Designing a nanobody against Yarrowia ATG10

A protein face built from β-strands and their neighbouring loops poses an awkward chemical problem when charged, polar and greasy side chains lie side by side. A binder has to cover the greasy ones without leaving the polar ones stripped of water and short of partners. The target here, the ubiquitin-like-conjugating enzyme ATG10 from Yarrowia, offered just such a face.

The target sequence: MEGFEQLQDGWRDDCHVRWRDQNLQITRIGPAHQTAIYDIIWSQIYACPVVYMSCYRDSDPVTLLDDFVTFMAELNVSITPDIAITQGEHPHTGLPVFFLHPCKTRETVDILMQDEEMKGKSEAEVWMESYGRVVGLERRVSK

The starting nanobody: QVQLQESGGGLVQAGGSLRLSCAASGNIDDIYDMGWYRQAPGKEREFVAAIYWVGLKIYADSVKGRFTISRDNAKNTVYLQMNSLKPEDTAVYYCASLLSGYWGQGTQVTVSS

Co-folded model of the target and the binder:
Amino acid sequence: MEGFEQLQDGWRDDCHVRWRDQNLQITRIGPAHQTAIYDIIWSQIYACPVVYMSCYRDSDPVTLLDDFVTFMAELNVSITPDIAITQGEHPHTGLPVFFLHPCKTRETVDILMQDEEMKGKSEAEVWMESYGRVVGLERRVSK
Amino acid sequence: QVQLQESGGGLVQAGGSLRLSCAASGNIDDIYDMGWYRQAPGKEREFVAAIYWVGLKIYADSVKGRFTISRDNAKNTVYLQMNSLKPEDTAVYYCASLLSGYWGQGTQVTVSS
């Protein structure tokens, strides 16, 4: 989780961001009682960060993939069929979550680190701008 | 580090009420996202209720309408108010820090018929 502590700033006003015990959490509150809790946690199996998404309308969990796609669209996040979203259980809470499958994350980040547009960025920044953005994690890092 | 200590368990007749407390010490940021779990003999630990710092409260279907989770930030304490108790609610109840995955020692709740 090197460099993720430095990503606590620059978020939207509807986001709450916490760094705790090597985990980064972003909670996004939608205009129609949506709560999206993003937990970025290190996977020992894949040797990379994984983003877990706990989604609720009021207190009702979003547990079906089609409903997750609709839920994210309500937050202006387009989940296309080529995005590898998997259903599972949160590693700490055991509650229903969706996560972006970590397959090839290490290889993809290593390739992007060589990109001229990513020059001077940390691996955590590259991960956030590639994998984080896909699921609606956008920082206000305008130039 | 967070230390969690549950209290308020005991023996109660069916239909009765109990209030569990989870006192937290250490880093106070960890008390913002707290949950209750329970484990009956011979069964897997199951989720009961959670409270998130943003005010979201969630409940297992089996306890909706009977149990209420709440927080007192001045006391660094999370509560589980358990009403209309059933023998099926008999278990060891654990509080947990959801962000850090830390657990308390548990408190026994026994509901007699």
């Amino acid at each position: 989780m090197e460099g993720f502590e430095q990503l606590q700033d620059g978020w939207r006003d509807d986001c709450h961001v916490r760094w705790r015990d090597q985990n980064l959490q972003i909670t996004r509150i939608g205009p129609a009682h949506q709560t999206a809790i993003y937990d970025i946690i290190w996977s020992q199996i894949y040797a990379c960060p994984v983003v877990y998404m706990s989604c609720y309308r009021d207190s009702d969990p979003v547990t079906l993939l089609d409903d997750f796609v609709t839920f994210m669209a309500e937050l202006n996040v387009s989940i296309t069929p080529d995005i590898a979203i998997t259903q599972g259980e949160h590693p700490h809470t055991g509650l229903p979550v969706f996560f972006l499958h970590p397959c090839k994350t290490r290889e993809t980040v290593d390739i992007l680190m060589q990109d001229e547009e990513m020059k001077g960025k940390s691996e955590a920044e590259v991960w956030m701008e590639s994998y984080g953005r896909v699921v609606g994690l956008e920082r206000r890092v305008s130039k | 580090q967070v230390q969690l200590q549950e209290s308020g368990g005991g023996l109660v007749q069916a239909g009765g009420s109990l209030r569990l407390s989870c006192a937290a010490s250490g880093n106070i940021d960890d008390i913002y996202d707290m949950g209750w779990y329970r484990q009956a003999p011979g069964k897997e630990r199951e989720f009961v209720a959670a409270i998130y710092w943003v005010g979201l409260k969630i409940y297992a279907d089996s306890v909706k309408g009977r149990f209420t989770i709440s927080r007192d930030n001045a006391k660094n304490t999370v509560y589980l108010q358990m009403n209309s108790l059933k023998p099926e609610d008999t278990a060891v109840y654990y509080c947990a820090s959801l962000l850090s995955g830390y657990w308390g020692q548990g408190t026994q709740v026994t509901v007699s018929s």

Every complex described here was modelled, and every binding outcome is a prediction drawn from those models, not a measurement. Residues are numbered sequentially along each chain, not by an antibody scheme. Each mutant carried a single change and was compared with the parent sequence, meaning the best design up to that point.

1. The first change was D33→R in the binder's CDR1. The starting nanobody could not be placed reliably on the target, so the aspartate had no known partners. The mutant was predicted to bind worse. Its placement was just as uncertain, leaving no contacts to explain the cost of reversing the charge, and the change was dropped.

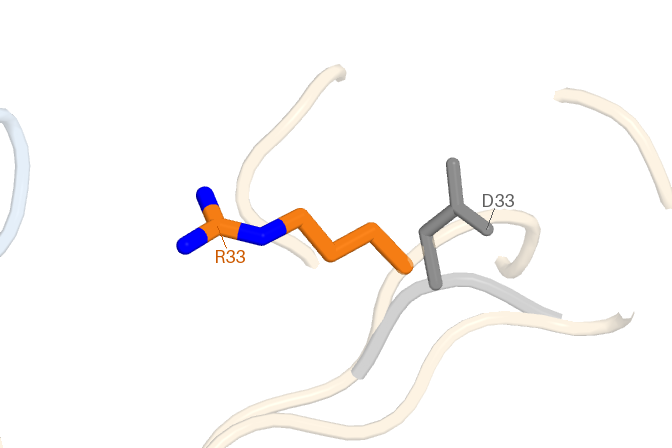
D33→R, with the old binder laid onto the new pose, in a scheme of gray for the old side chain, orange for the new and blue for target residues, none of which is close enough to be drawn here. The close-ups each come from a single predicted structure, whose polar contacts are dashed; a bond that most other predictions lack is treated as absent in the text.

2. I31→G removed a CDR1 side chain whose contacts were likewise unknown. Predicted affinity was higher, and this mutant became the parent sequence. The nanobody now took up a well-defined position, with the backbone of G31 hydrogen-bonded to the target's R18. Glycine has minimal bulk and unusual backbone freedom, either of which may have let the loop approach the arginine.

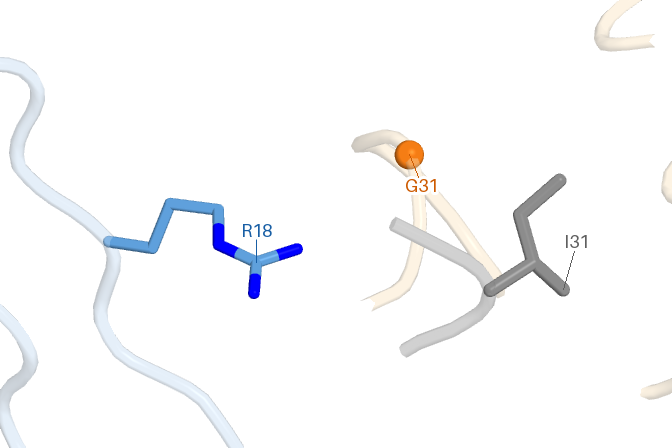
I31→G beside target R18, with the old binder laid onto the new pose.

3. In CDR2, I58→A shortened a side chain that rested against the target's Y56 and S59. This mutant was expected to be a weaker binder. The model no longer settled on a placement, perhaps because a lone methyl group covered too little of the tyrosine ring.

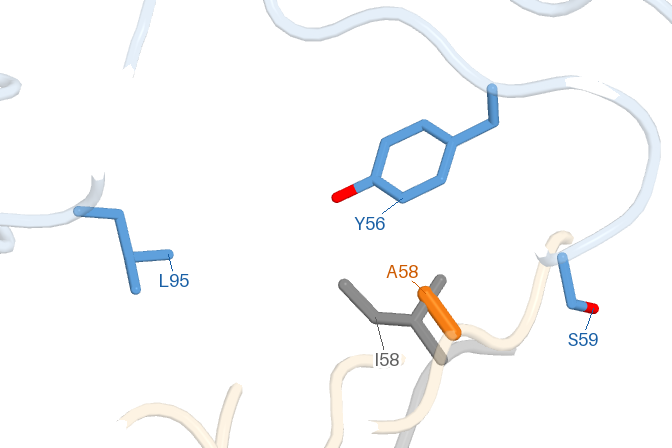
I58→A with target Y56, S59 and L95.

4. G101→H added a ring in CDR3, where the glycine only grazed the target's H92. Predicted affinity was about the same. The new histidine lay against H92, but the binder's Y102 lost its contact with target D21. The gain and the loss may have cancelled, and glycine stayed.

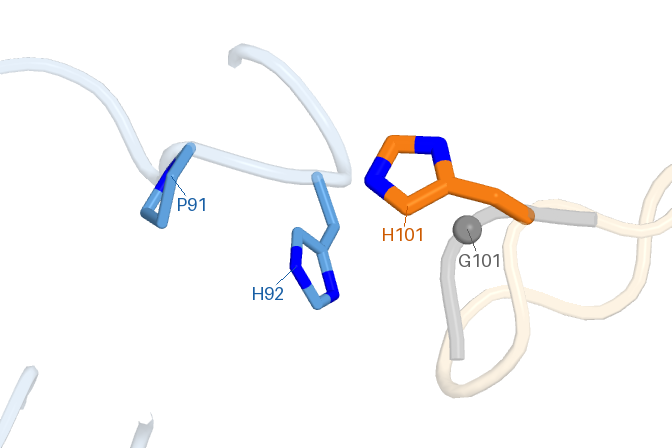
G101→H with target P91 and H92.

5. L56→S replaced a CDR2 leucine that nestled against the target's T35, Y56 and S59. The mutant was predicted to bind far worse. No dependable arrangement of the complex remained. Serine is both small and polar, so it probably could not supply the greasy surface that leucine had presented to the threonine and tyrosine.

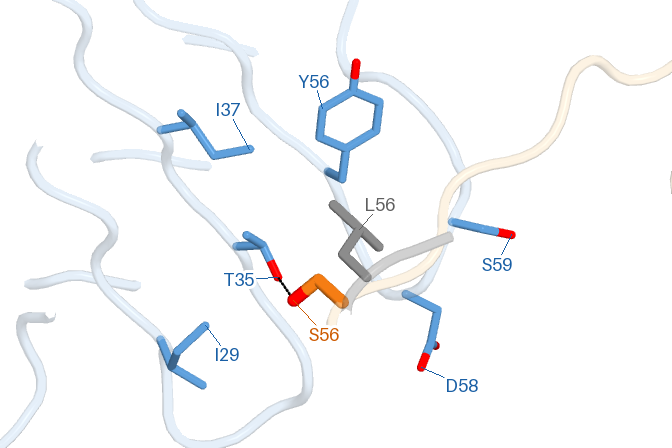
L56→S with target residues including T35, I37, Y56 and S59.

6. L56→Q gave the same position, again in contact with target T35, Y56 and S59, an amide side chain nearer to leucine in size. Predicted affinity was lower, and the binding geometry was again unresolved. The loss was smaller than with serine, suggesting that bulk helped but could not stand in for hydrophobic character.

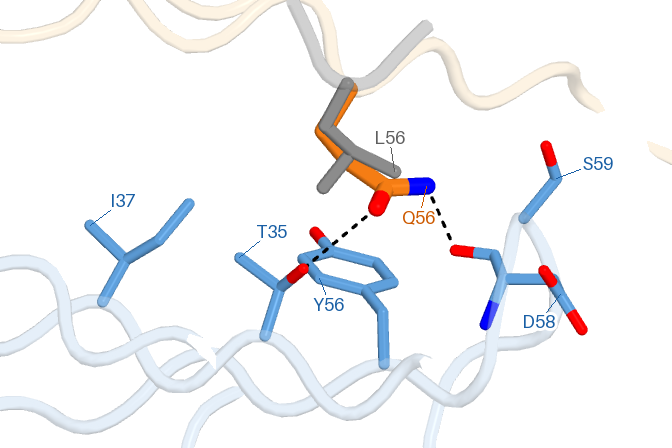
L56→Q with target residues including T35, I37, Y56 and S59.

7. D30→Q neutralised a CDR1 aspartate at the fringe of the target's R18 and R20. Predicted binding was essentially unchanged. The glutamine only brushed R18, while elsewhere the binder's W53 gained a hydrogen bond to target Q25 and its L99 met target D39. Position 30 was apparently too peripheral for its charge to matter much, and the parent sequence was kept.

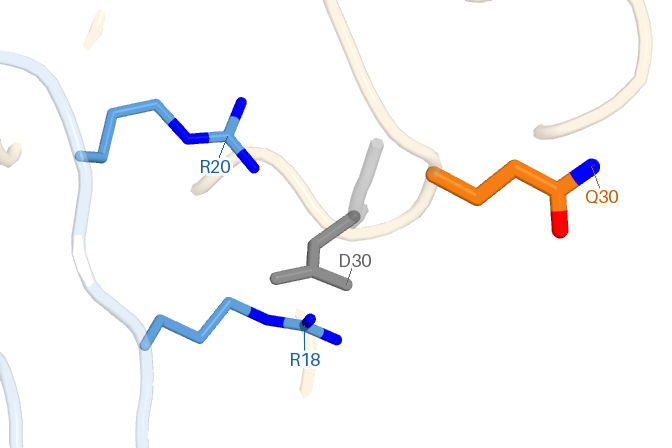
D30→Q with target R18 and R20.

8. Y52→E exchanged a CDR2 tyrosine, which lay on the target's I37, for an acid. A far weaker binder was expected, and the model could not say with confidence where it sat. An aromatic ring makes a good cover for an isoleucine, whereas a carboxylate in its place would probably give up water for little in return.

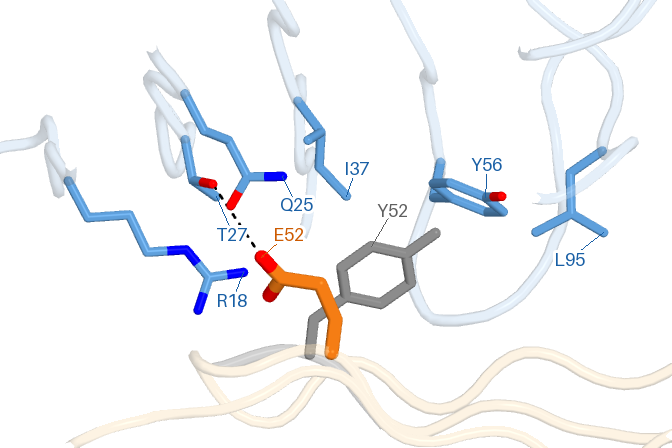
Y52→E with target residues including Q25, T27, I37 and Y56.

9. I58→Y put a large ring where the binder's isoleucine met target Y56 and S59. The mutant was predicted to bind worse and had no well-defined placement. Since alanine had also fared poorly, the likely lesson was one of fit, with tyrosine too bulky or too flat for the space.

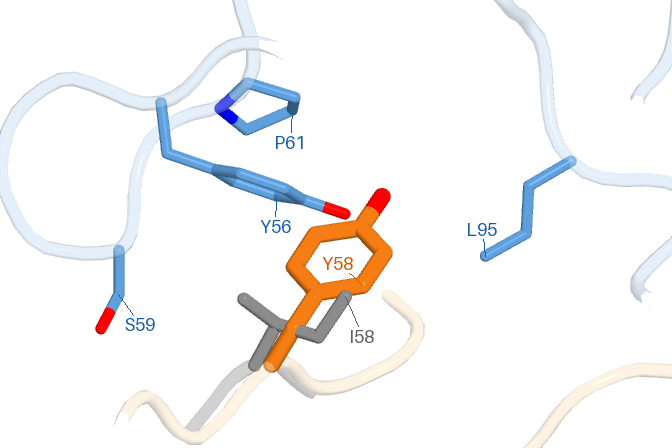
I58→Y with target Y56, S59, P61 and L95.

10. D33→P revisited a binder aspartate that, in the current parent sequence, formed a salt bridge with target R18 and a hydrogen bond with target Q25. Predicted affinity was far lower, and the complex lost its defined geometry. Proline could make neither side-chain interaction and may also have distorted the backbone. The earlier result with arginine was consistent with a preference for the carboxylate here.

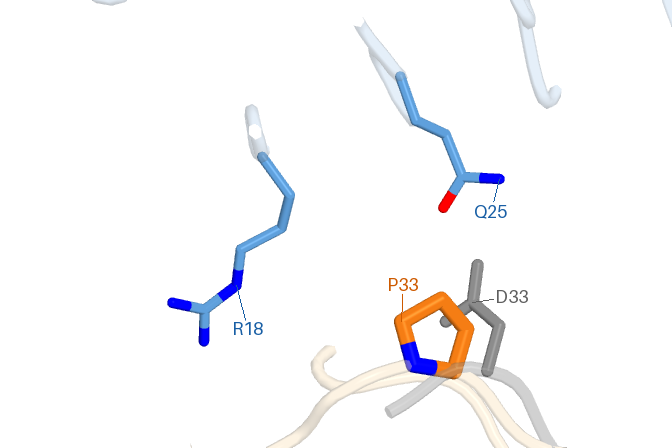
D33→P with target R18 and Q25.

11. Y32→D placed an acid in CDR1, where the tyrosine had leaned on the target's R20. This mutant was predicted to bind far better and took over as the parent sequence. The aspartate itself made only glancing contact with target R18 and R20. Elsewhere, the binder's Y52 gained packing and a hydrogen bond with target Y56, and its W53 reached target V17, although its Y102 left target D21. A negative charge near the arginines, together with the removal of a bulky ring, may have let CDR2 seat more closely.

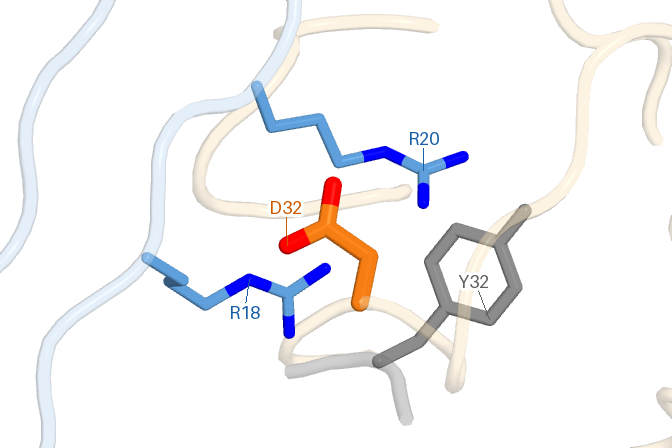
Y32→D with target R18 and R20.

12. D32→T swapped that aspartate, lightly touching target R18 and R20, for a neutral residue of similar size. Predicted affinity fell. Threonine skimmed the same arginines, but the contacts of binder Y52 with target Y56 and of binder W53 with target V17 disappeared. Small size alone thus seemed insufficient, which pointed to the charge, though threonine's branched shape could also have mattered.

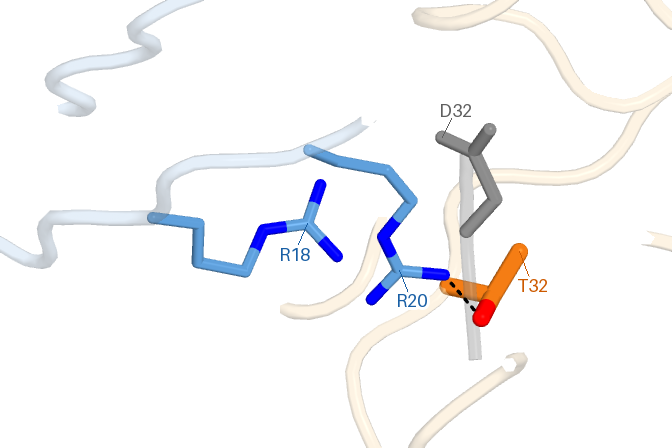
D32→T with target R18 and R20.

13. I58→E introduced a charge where the binder's isoleucine sat against target Y56 and S59. The mutant was expected to be a far weaker binder. The glutamate still lay on the tyrosine and even hydrogen-bonded to it, but the binder's W53, V54 and L56 lost their respective contacts with target V17, H16 and T35. Accommodating a carboxylate seems to have unseated much of CDR2, a cost the new hydrogen bond did not repay.

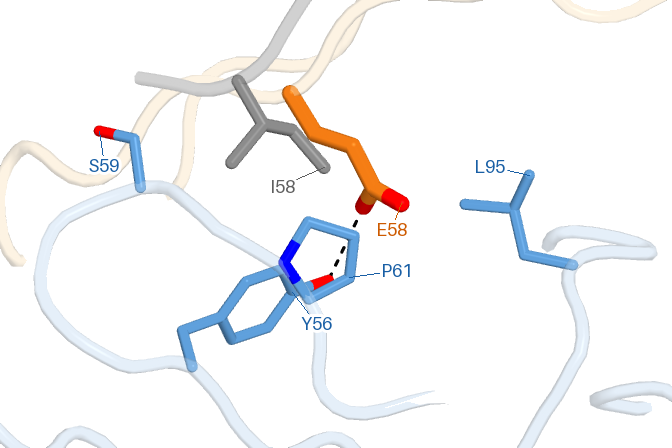
I58→E with target Y56, S59, P61 and L95.

14. I58→V trimmed a single carbon from the same isoleucine, still in contact with target Y56 and S59. The mutant was predicted to bind about as well as the parent sequence, which was retained. Valine kept the contact with the tyrosine, though not with the serine. Taken with alanine, tyrosine and glutamate, this suggested that the position needed a medium-sized, branched hydrocarbon.

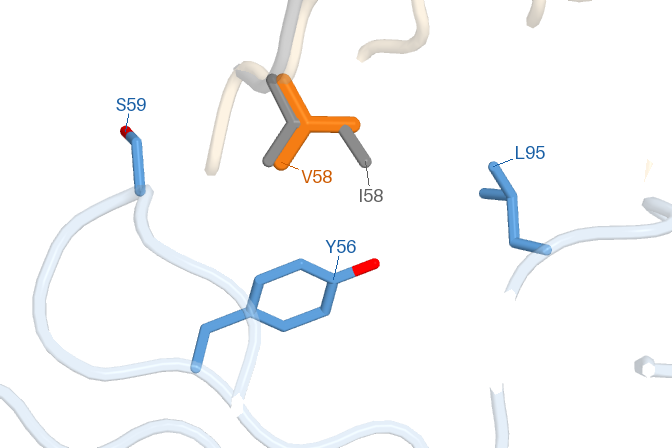
I58→V with target Y56, S59 and L95.

15. L98→P altered a CDR3 leucine that touched the target's T93 and made a backbone hydrogen bond to its H92. The mutant was predicted to bind better, and the change was carried forward. Proline packed against both H92 and T93, and the binder's L99 came to rest on target H90. In exchange, the backbone hydrogen bonds from binder positions 98 and 99 to H92 were lost, as was the packing of L99 on target Q25 and of binder S100 on target D21. The proline ring may have held CDR3 in a shape that fitted this histidine-bearing stretch well enough to outweigh those losses.

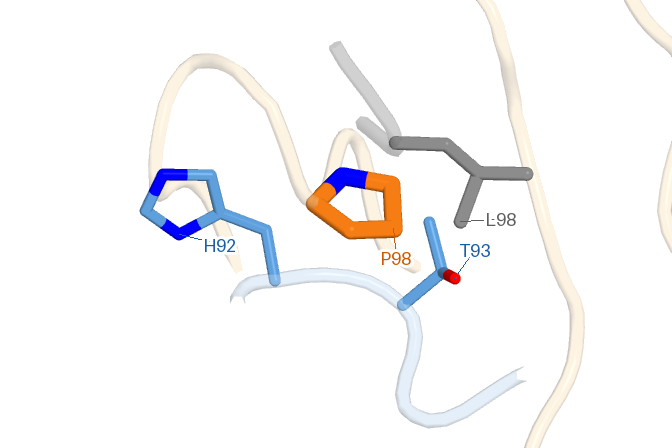
L98→P with target H92 and T93.

16. L56→R put a long, charged side chain in place of the binder leucine lying on target T35 and Y56. Predicted affinity was lower. The arginine hydrogen-bonded to target T35 and to the backbone of target H33 and D58, and it packed against that aspartate, but it no longer lay on the tyrosine. As with serine and glutamine, polar chemistry appeared to be a poor substitute for hydrophobic packing, even when it found partners.

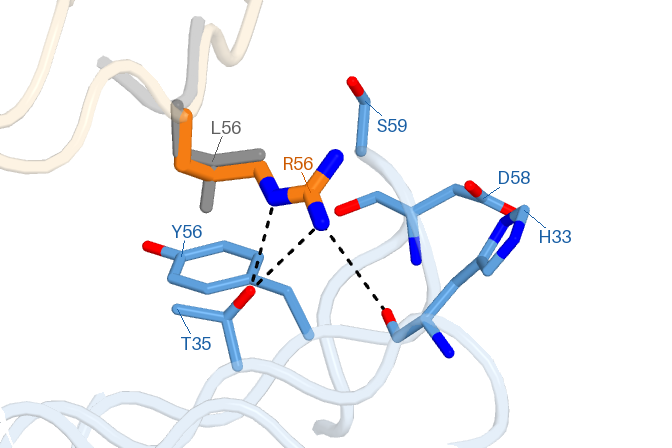
L56→R with target H33, T35, Y56, D58 and S59.

17. D29→L replaced a CDR1 aspartate that was only just within reach of the target's R20. Predicted affinity hardly moved. The leucine made no lasting contact with the target, while the binder's W53 gained a hydrogen bond to target Q25 and its D33 was no longer close to the like charge of target D39. Position 29 probably lay outside the working interface, and the change was not kept.

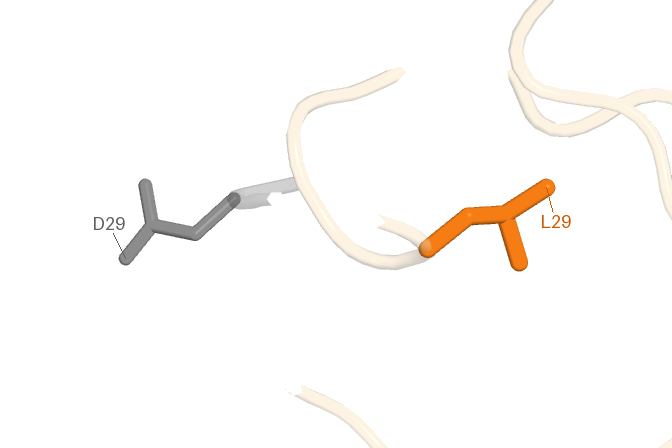
D29→L, with the old binder laid onto the new pose and no target residue close enough to be drawn.

The best design was the one from mutant 15, combining I31→G, Y32→D and L98→P. It was predicted to bind far better than the starting nanobody, and its interface was modelled with confidence.

Its sequence: QVQLQESGGGLVQAGGSLRLSCAASGNIDDGDDMGWYRQAPGKEREFVAAIYWVGLKIYADSVKGRFTISRDNAKNTVYLQMNSLKPEDTAVYYCASPLSGYWGQGTQVTVSS

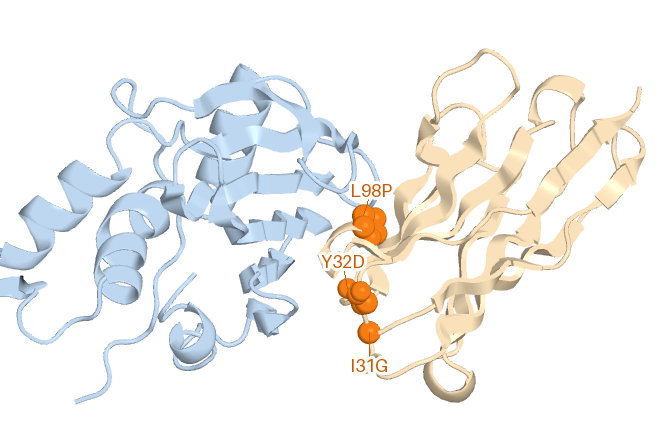
The whole final complex, with the target in pale blue, the binder in pale orange and the side chains that differ from the start as orange spheres.

What did this target want from a binder? In CDR1, the predictions favored glycine at 31, whose backbone bonded to target R18, and aspartate at 32 and 33. In the final model, binder D32 formed a salt bridge with target R20, and binder D33 hydrogen-bonded to target Q25, despite sitting near the like charge of target D39. Acidity mattered only in particular places, since removing it at binder position 29 or 30 made little predicted difference.

In CDR2, the predictions favored a hydrophobic surface of the right shape: tyrosine at 52 against target I37 and Y56, leucine at 56 against target T35 and Y56, and isoleucine or valine at 58, where the isoleucine met target Y56 and L95. In CDR3, they favored proline at 98 against target H92 and T93. Other modelled contacts were never tested by a change, including binder W53 and V54 around target H16, framework Y37 and F47 on target T93 and L95, and a salt bridge from binder K64 to target D60.

The predictions argued against arginine or proline at binder position 33, polar or charged residues at 56, an acid at 52 or 58, and a much smaller or larger side chain at 58. Above all, they favored keeping the hydrophobic packing around the target's Y56 over trading it for new hydrogen bonds.